The target is a SET domain-containing protein from Bacteroidota, and its sequence, possibly one domain of the whole, is: MALLDKQLRVKTSTIPGAGKGLFTQKPIAKGTRIVEYKGKASTWKDVNHDEGNNGYIYYVSRNFVLDAQHDKTALARYANDARGIGRVKGITNNCTYVTEGNRVFIEAARDIPAGGEILVSYGPEYWQVIKHNMKVDADAEKERLKKAKRAKAGKTTPTKTKAKKKTTSRTTRRSTSLANA

The site includes a strand from I57 to V60, loops bearing W44, E51 to G55 and R62, and a helical stretch from P124 to D137. The starting design, a 73-residue helical minibinder with no reliably predicted placement on the target, is: MKFNEAVNEAIMYIEAILPGVPKENRKEARKEMSEIVSKFIDEVKSDEATEEEFEKLKKDIRKAGYKYIYLRN

Predicted starting complex, target first:
């Protein structure tokens, strides 16, 4: 059942790098049940894991999971976590997931103003992994730049590696993954 | 913690790891990590997971997934 669905909108998240986010057009009071996490009902054993490619499984119990993989109209799948890579000063999580029986909802944990983004905690370990991945990407980019500098310079002596001045054109090679589930 | 909460946090943890895995390895990495979750579901027969069980689950998932992050093609 649609709760506040008619006032929710999907648009670019306020969290840099998060892709699409979920927003409310009208104020939402703390404690309000906002939207249902909709999906195809299945079991953990039978759900289409898509050889591990299904990132839209919500586990209610062994015998009941929700699979939102192919339902882009399922608004709850667009809710982001404010503690992400692009953390914005003053923006924090404002919602929680709540399970009642076999139904899953997003509920406001505090008041949300009109135009506010629906933000739900993914858990603290999620962001530790994201930070690690960013370091791996940064280290790989540093090594790529060192190789490019050696190849270009030929036989000149190496200098310190602060040649990032001409790397502004390399933004097409920054690896940013849209990790939002 | 509630068992379904532990499972969902583990699933989200997998989703956080995968963007760091080279695209060509993501299917296999997700499959291996998801099998760890499936084993956890089969082995724990309670409506609750202890903190120790949950930390071990995350550790096992991390070790499996990070293998693919450092794997060179």
């Amino acid at each position: 059942m649609a709760l506040l669905d008619k006032q929710l909108r999907v648009k670019t998240s306020t969290i840099p790098g998060a892709g699409k986010g979920l927003f409310t057009q009208k104020p939402i009071a703390k404690g309000t049940r906002i939207v249902e996490y909709k999906g195809k009902a299945s079991t953990w054993k039978d759900v289409n894991h898509d050889e591990g490619n299904n990132g839209y499984i919500y586990y209610v119990s062994r015998n009941f999971v929700l699979d939102a993989q192919h339902d882009k109209t399922a608004l709850a799948r667009y809710a982001n976590d404010a503690r992400g890579i692009g953390r914005v000063k003053g923006i924090t999580n404002n919602c929680t997931y709540v399970t009642e029986g076999n139904r899953v909802f997003i509920e406001a944990a505090r008041d949300i103003p009109a135009g506010g983004e629906i933000l739900v905690s993914y858990g603290p370990e999620y962001w530790q992994v994201i930070k690690h991945n960013m370091k791996v990407d940064a280290d790989a980019e540093k090594e790529r730049l060192k190789k490019a500098k050696r190849a270009k310079a030929g036989k000149t002596t190496p200098t310190k590696t602060k040649a990032k001045k001409k790397t502004t054109s390399r933004t097409t090679r920054r690896s940013t993954s849209l990790a939002n589930a | 913690m509630k068992f379904n909460e532990a499972v969902n946090e583990a699933i989200m943890y997998i989703e956080a790891i995968l963007p760091g895995v080279p695209k060509e390895n993501r299917k296999e990495a997700r499959k291996e990590m998801s099998e760890i979750v499936s084993k956890f579901i089969d082995e724990v027969k309670s409506d609750e997971a202890t903190e120790e069980e949950f930390e071990k689950l995350k550790k096992d998932i991390r070790k499996a997934g990070y293998k693919y992050i450092y794997l060179r093609n």

Every structure and effect described here comes from computational prediction, not measurement. Each step alters the template, meaning the best design so far, and is judged against it.

The first step, N4S, shortens a polar side chain in binder helix 1 whose contacts are undefined. In comparison to the template, the variant shows essentially no change in predicted affinity. S4 lies against target Y59, but this brings no clear advantage and the change is dropped.

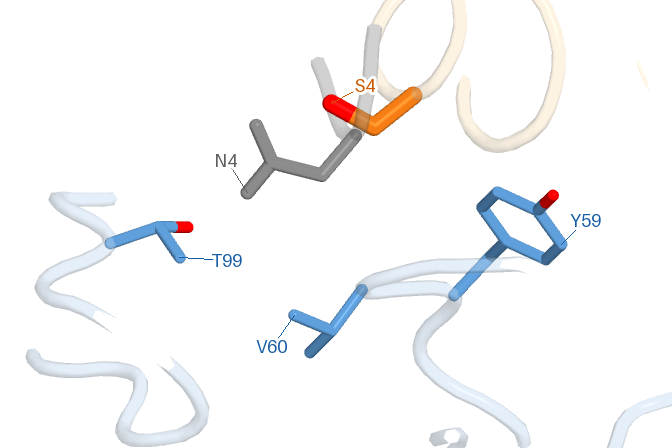
N4S near target Y59, V60 and T99, with the old side chain in gray, the new in orange and target residues in blue. The close-ups each come from a single predicted structure, whose polar contacts are dashed; the text follows the consensus of the predictions, so the two can differ.

N4L comes next, with I41V in helix 2, and neither old residue has assignable partners. Bearing these substitutions, the binder is predicted to bind less strongly. It still cannot be placed reliably, so no contact explains the loss.

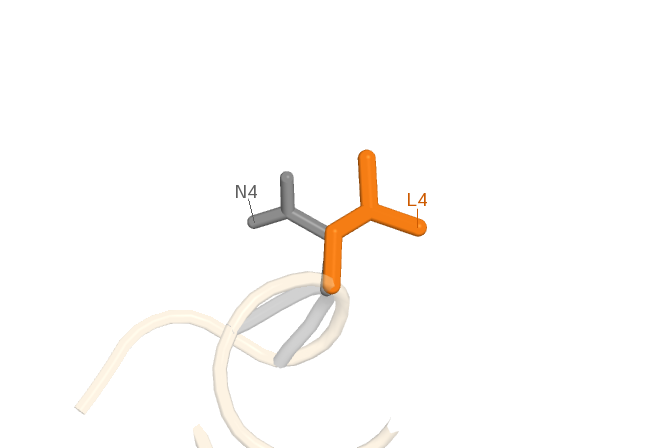
N4L, with the old binder laid onto the new pose.

V44E adds an acid to a binder loop while K58N removes a positive charge from helix 3, again with no earlier contacts to go on. The prediction: no real change in binding. E44 forms a salt bridge with target R62 and N58 grazes target V129 and N133, yet the starting design remains the template.

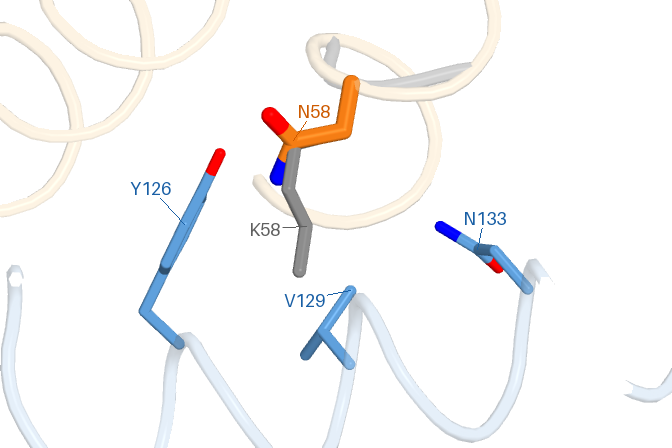
K58N near target Y126, V129 and N133, with the old binder laid onto the new pose.

E9R reverses a charge in helix 1 and I11L reshapes a nearby hydrophobic side chain, both previously without defined partners. The pair is a predicted gain for binding and enters the template. R9 forms a salt bridge with target E125, and L11 rests on target W44. Replacing a potentially repulsive acid and fitting leucine against an indole ring could each help.

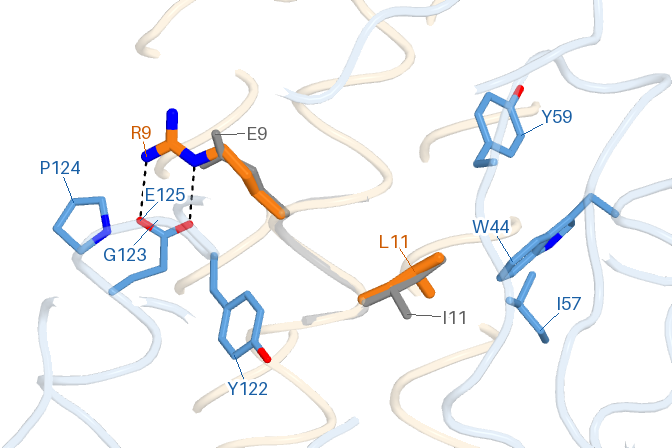
E9R and I11L, with target residues including W44, Y59 and E125.

Y13I replaces a helix 1 tyrosine that lies against target E125 and V129. Predicted affinity goes up, and the change is kept. I13 retains only the E125 contact, but binder K58 now pairs with target E125, binder R62 hydrogen-bonds to target Q128, and binder Y70 meets target V136. Removing the bulky ring may let helix 3 settle against the target.

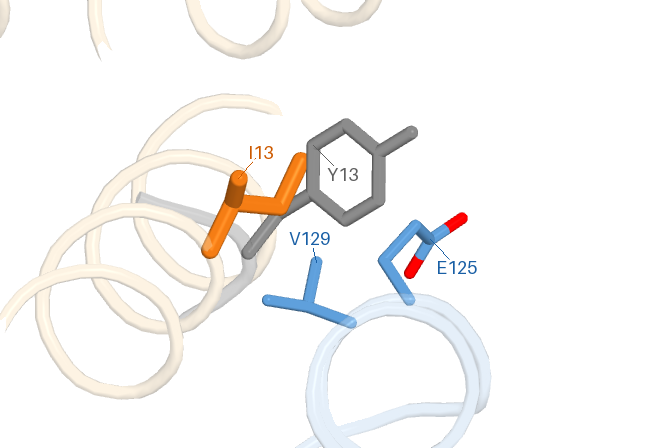
Y13I beside target E125 and V129.

I13M revisits that neighbor of target E125, while I69R replaces a helix 3 residue that only brushes target N133 and V136. Compared with the template, the binder shows a gain in modelled affinity, and both changes carry forward. M13 reaches target E125 and V129, and R69 lies along V136 and forms a salt bridge with D137. Either could outweigh the contacts lost by binder R62 and Y70.

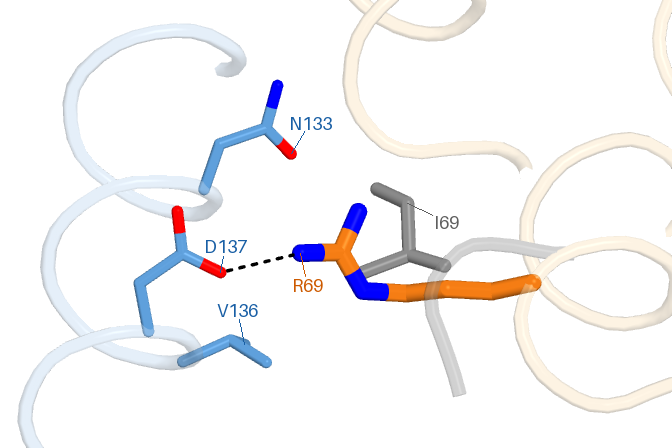
I69R beside target N133, V136 and D137.

In helix 1, I17T alters a residue resting on target V129, and P19L replaces a proline with no persistent partner. With these substitutions the binder is expected to bind more strongly, and it becomes the template. The binder shifts, and its Y66 leaves target H132. T17 only skims target V129, as L19 does Y126, I130, N133, T171 and R173. Such light contacts explain little, but leucine restores the backbone NH that proline lacks and may steady the helix.

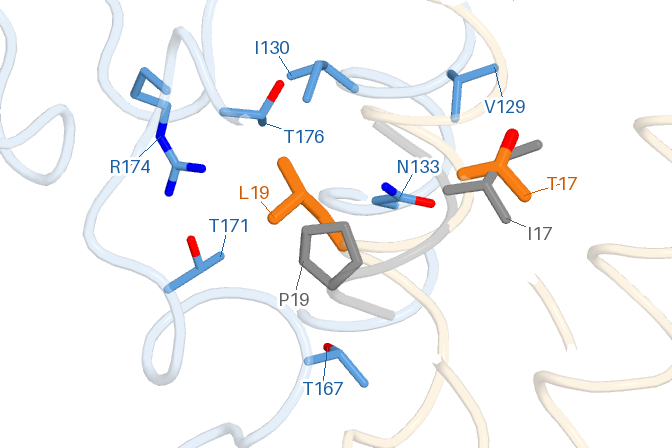
P19L and I17T, with target residues including V129, I130, N133 and T171.

A16V enlarges a helix 1 alanine that nestles among target Y126, V129 and I130 and hydrogen-bonds through its backbone to N133. The accompanying P22Y alters a loop residue with no lasting target contact. The computed result: a far worse binder, which is discarded. V16 keeps the three packing partners but loses the hydrogen bond, and Y22 finds no steady partner. Branched valine probably crowds a space suited to a methyl group, although losing the loop proline may also matter.

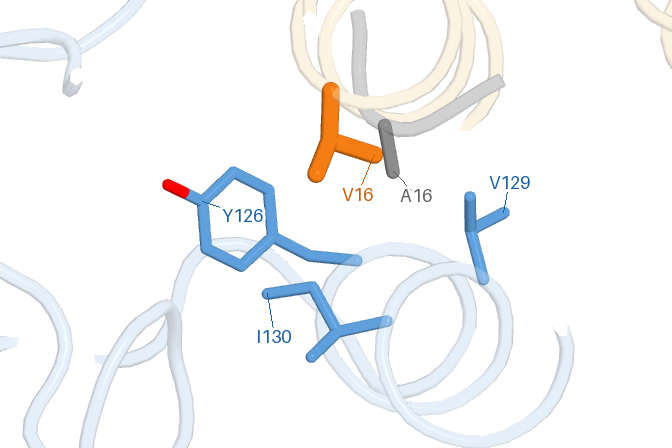
A16V among target Y126, V129 and I130.

V7Y enlarges a helix 1 residue lying on target Y59. With it, R30N shortens a helix 2 arginine that lies against target G52 and N53, hydrogen-bonds to the G52 backbone and sits near the like-charged R173. The pair is a large predicted loss for binding and is dropped. In a shifted pose, Y7 still meets Y59, while N30 merely grazes target H49. Asparagine seems too short to hold the target loop, and tyrosine may displace helix 1, but the two effects cannot be separated.

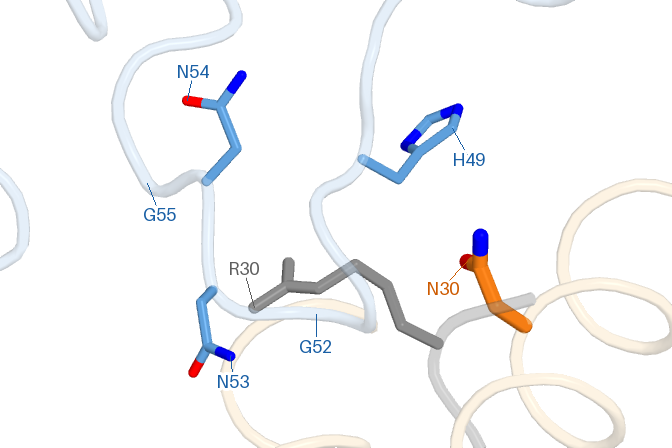
R30N near target H49 and G52 to G55.

E15D shortens a helix 1 acid that rests on target G55, and V21I alters a loop residue without a steady partner. Computed affinity stays about level, so the template stands. D15 makes only glancing contact with target G55 and Y126, and I21 remains unengaged, suggesting that close packing on G55 adds little.

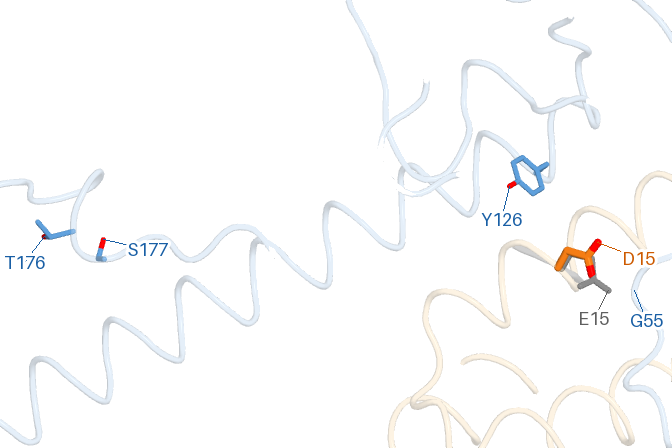
E15D near target G55, Y126, T176 and S177.

V37L enlarges a helix 2 residue on target W44, while R69L removes the arginine that hydrogen-bonds to target N133, lies along V136 and pairs with D137. Relative to the template, predicted affinity is much the same, and neither is kept. L37 stays on W44, and L69 lightly touches target H132, N133 and V136. As the binder moves, its D42, Y66 and Y70 engage target R62, H132 and V136 respectively, while its F3, N4 and M13 give up contacts. The gains and losses plausibly cancel.

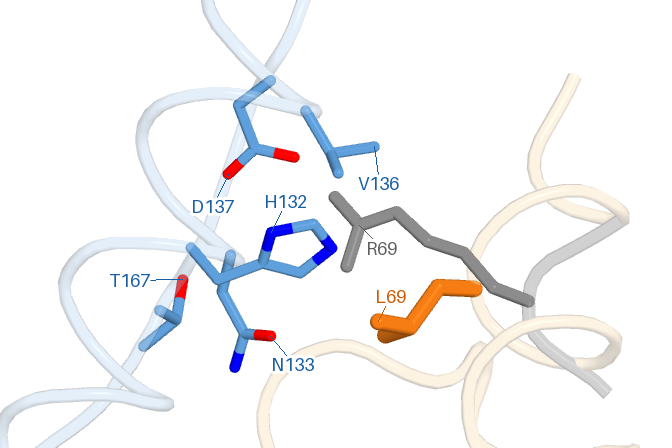
R69L, with target residues including H132, N133, V136 and D137.

R9F removes the arginine that lies on target P124 and pairs with E125. Alongside it, I41E puts an acid where isoleucine meets target W44 and Y59 and its backbone bonds to target R62. Bearing both, the binder is modelled to bind with similar strength, leaving the template in place. F9 rests on target G123, while E41 preserves the old contacts and adds a hydrogen bond to Y59. The R9 salt bridge therefore appears either dispensable or compensated.

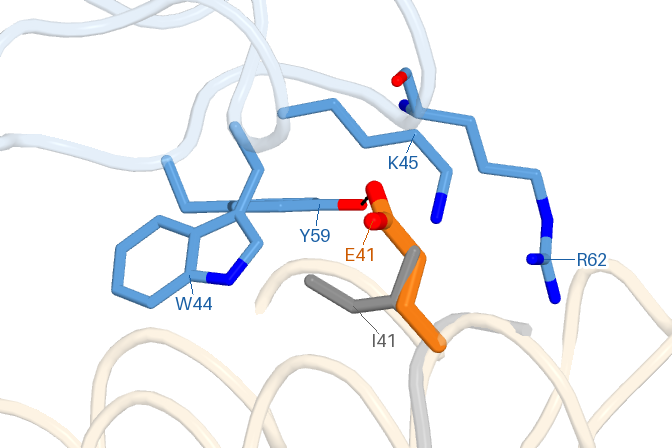
I41E near target W44, K45, Y59 and R62.

K23T and K31E replace two helix 2 lysines, the first without a steady partner and the second just reaching target E51 and G52. The prediction for this pair: no appreciable change in binding, and no new template. T23 stays unengaged and E31 only brushes E51, probably too loosely for the like charges to matter.

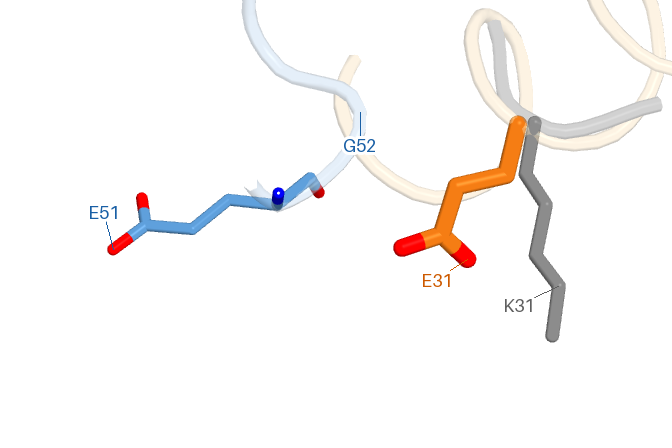
K31E near target E51 and G52.

V21A trims the unengaged loop valine, and R69L again removes the arginine facing target N133, V136 and D137. The combination is computed to be roughly binding-neutral and is set aside. A21 gains no partner, and L69 again makes only light contacts. The pose moves, bringing binder Y66 and Y70 onto target H132 and V136 and breaking the bond from binder N4 to target V60. Binder R72 takes over the salt bridge with D137, which may cover for R69.

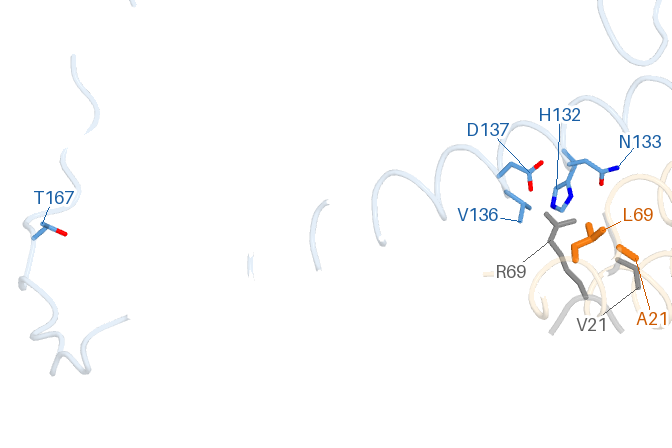
R69L and V21A, with target residues including H132, N133, V136 and D137.

M13K introduces a charge where methionine lies against target E125 and V129. Predicted affinity is essentially flat, so methionine stays. K13 rests on E125 without forming a salt bridge and leaves V129, while binder R30 loses contact with target N53. Lysine's long, flexible chain may be an adequate substitute for methionine's.

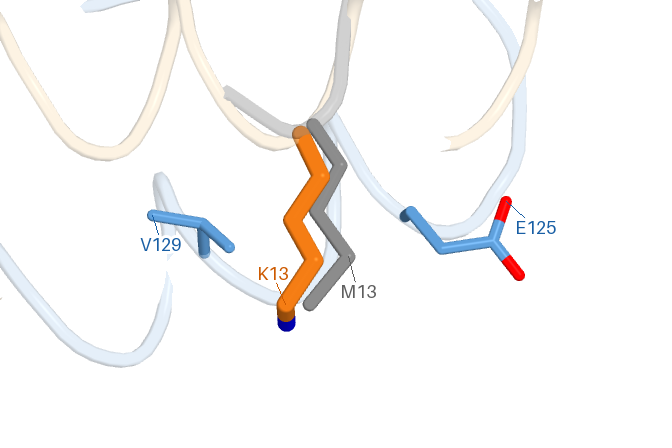
M13K beside target E125 and V129.

V7I adds one carbon to the binder valine on target Y59. In comparison to the template, expected affinity hardly changes, and valine is retained. I7 meets the same ring, suggesting that modest extra bulk is tolerated but unrewarded.

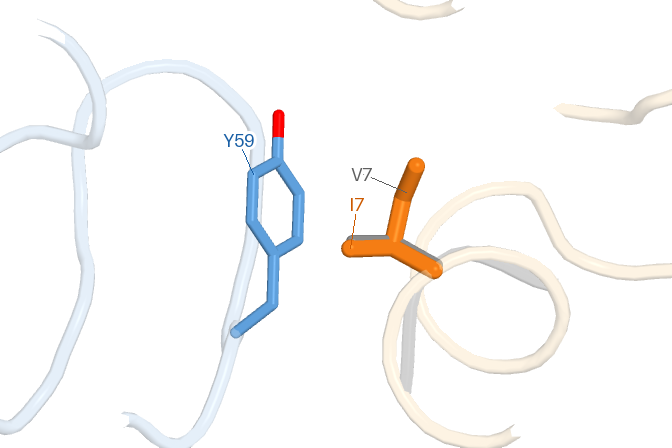
V7I beside target Y59.

The best design overall is the template from the seventh step, carrying E9R, I11L, Y13M, I17T, P19L and I69R. It has a confidently modelled interface and is predicted to bind far better than the start. Its sequence is: MKFNEAVNRALMMIEATLLGVPKENRKEARKEMSEIVSKFIDEVKSDEATEEEFEKLKKDIRKAGYKYRYLRN

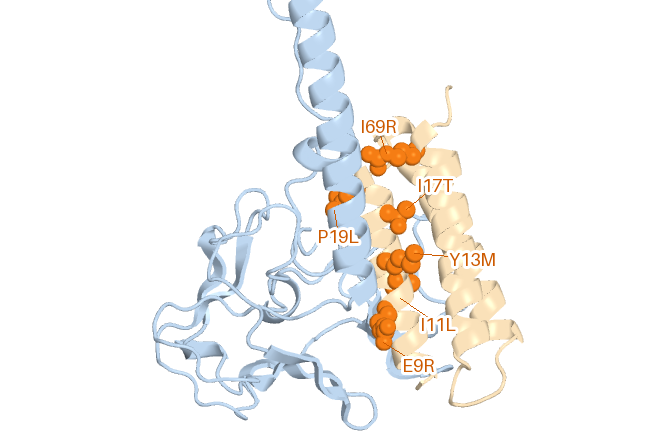
The final complex, with the target in pale blue, the binder in pale orange and side chains that differ from the start as orange spheres.

Against this target, the predictions favor an interface built around binder helix 1. Hydrophobic F3, V7, L11 and M12 cover target Y59, W44, Y122 and Y126, while the amides of binder N4 and N8 hydrogen-bond to the backbone of the target strand. Binder position 13 does better with isoleucine than tyrosine and accepts flexible methionine or lysine, and small A16 fits against the target helix. Threonine at 17 and leucine at 19 are favored as a pair.

In helix 2, V37 and I41 add packing on target W44, and the long R30 reaches the target backbone at G52. Basic residues at binder positions 9, 27, 58 and 69 complement target E125, E51 and D137, although R9 and R69 can each be replaced in variants that gain other contacts. The predictions argue most strongly against valine at 16 combined with tyrosine at 22, and against tyrosine at 7 combined with asparagine at 30. They thus favor keeping position 16 small, position 7 a compact aliphatic residue and position 30 an arginine.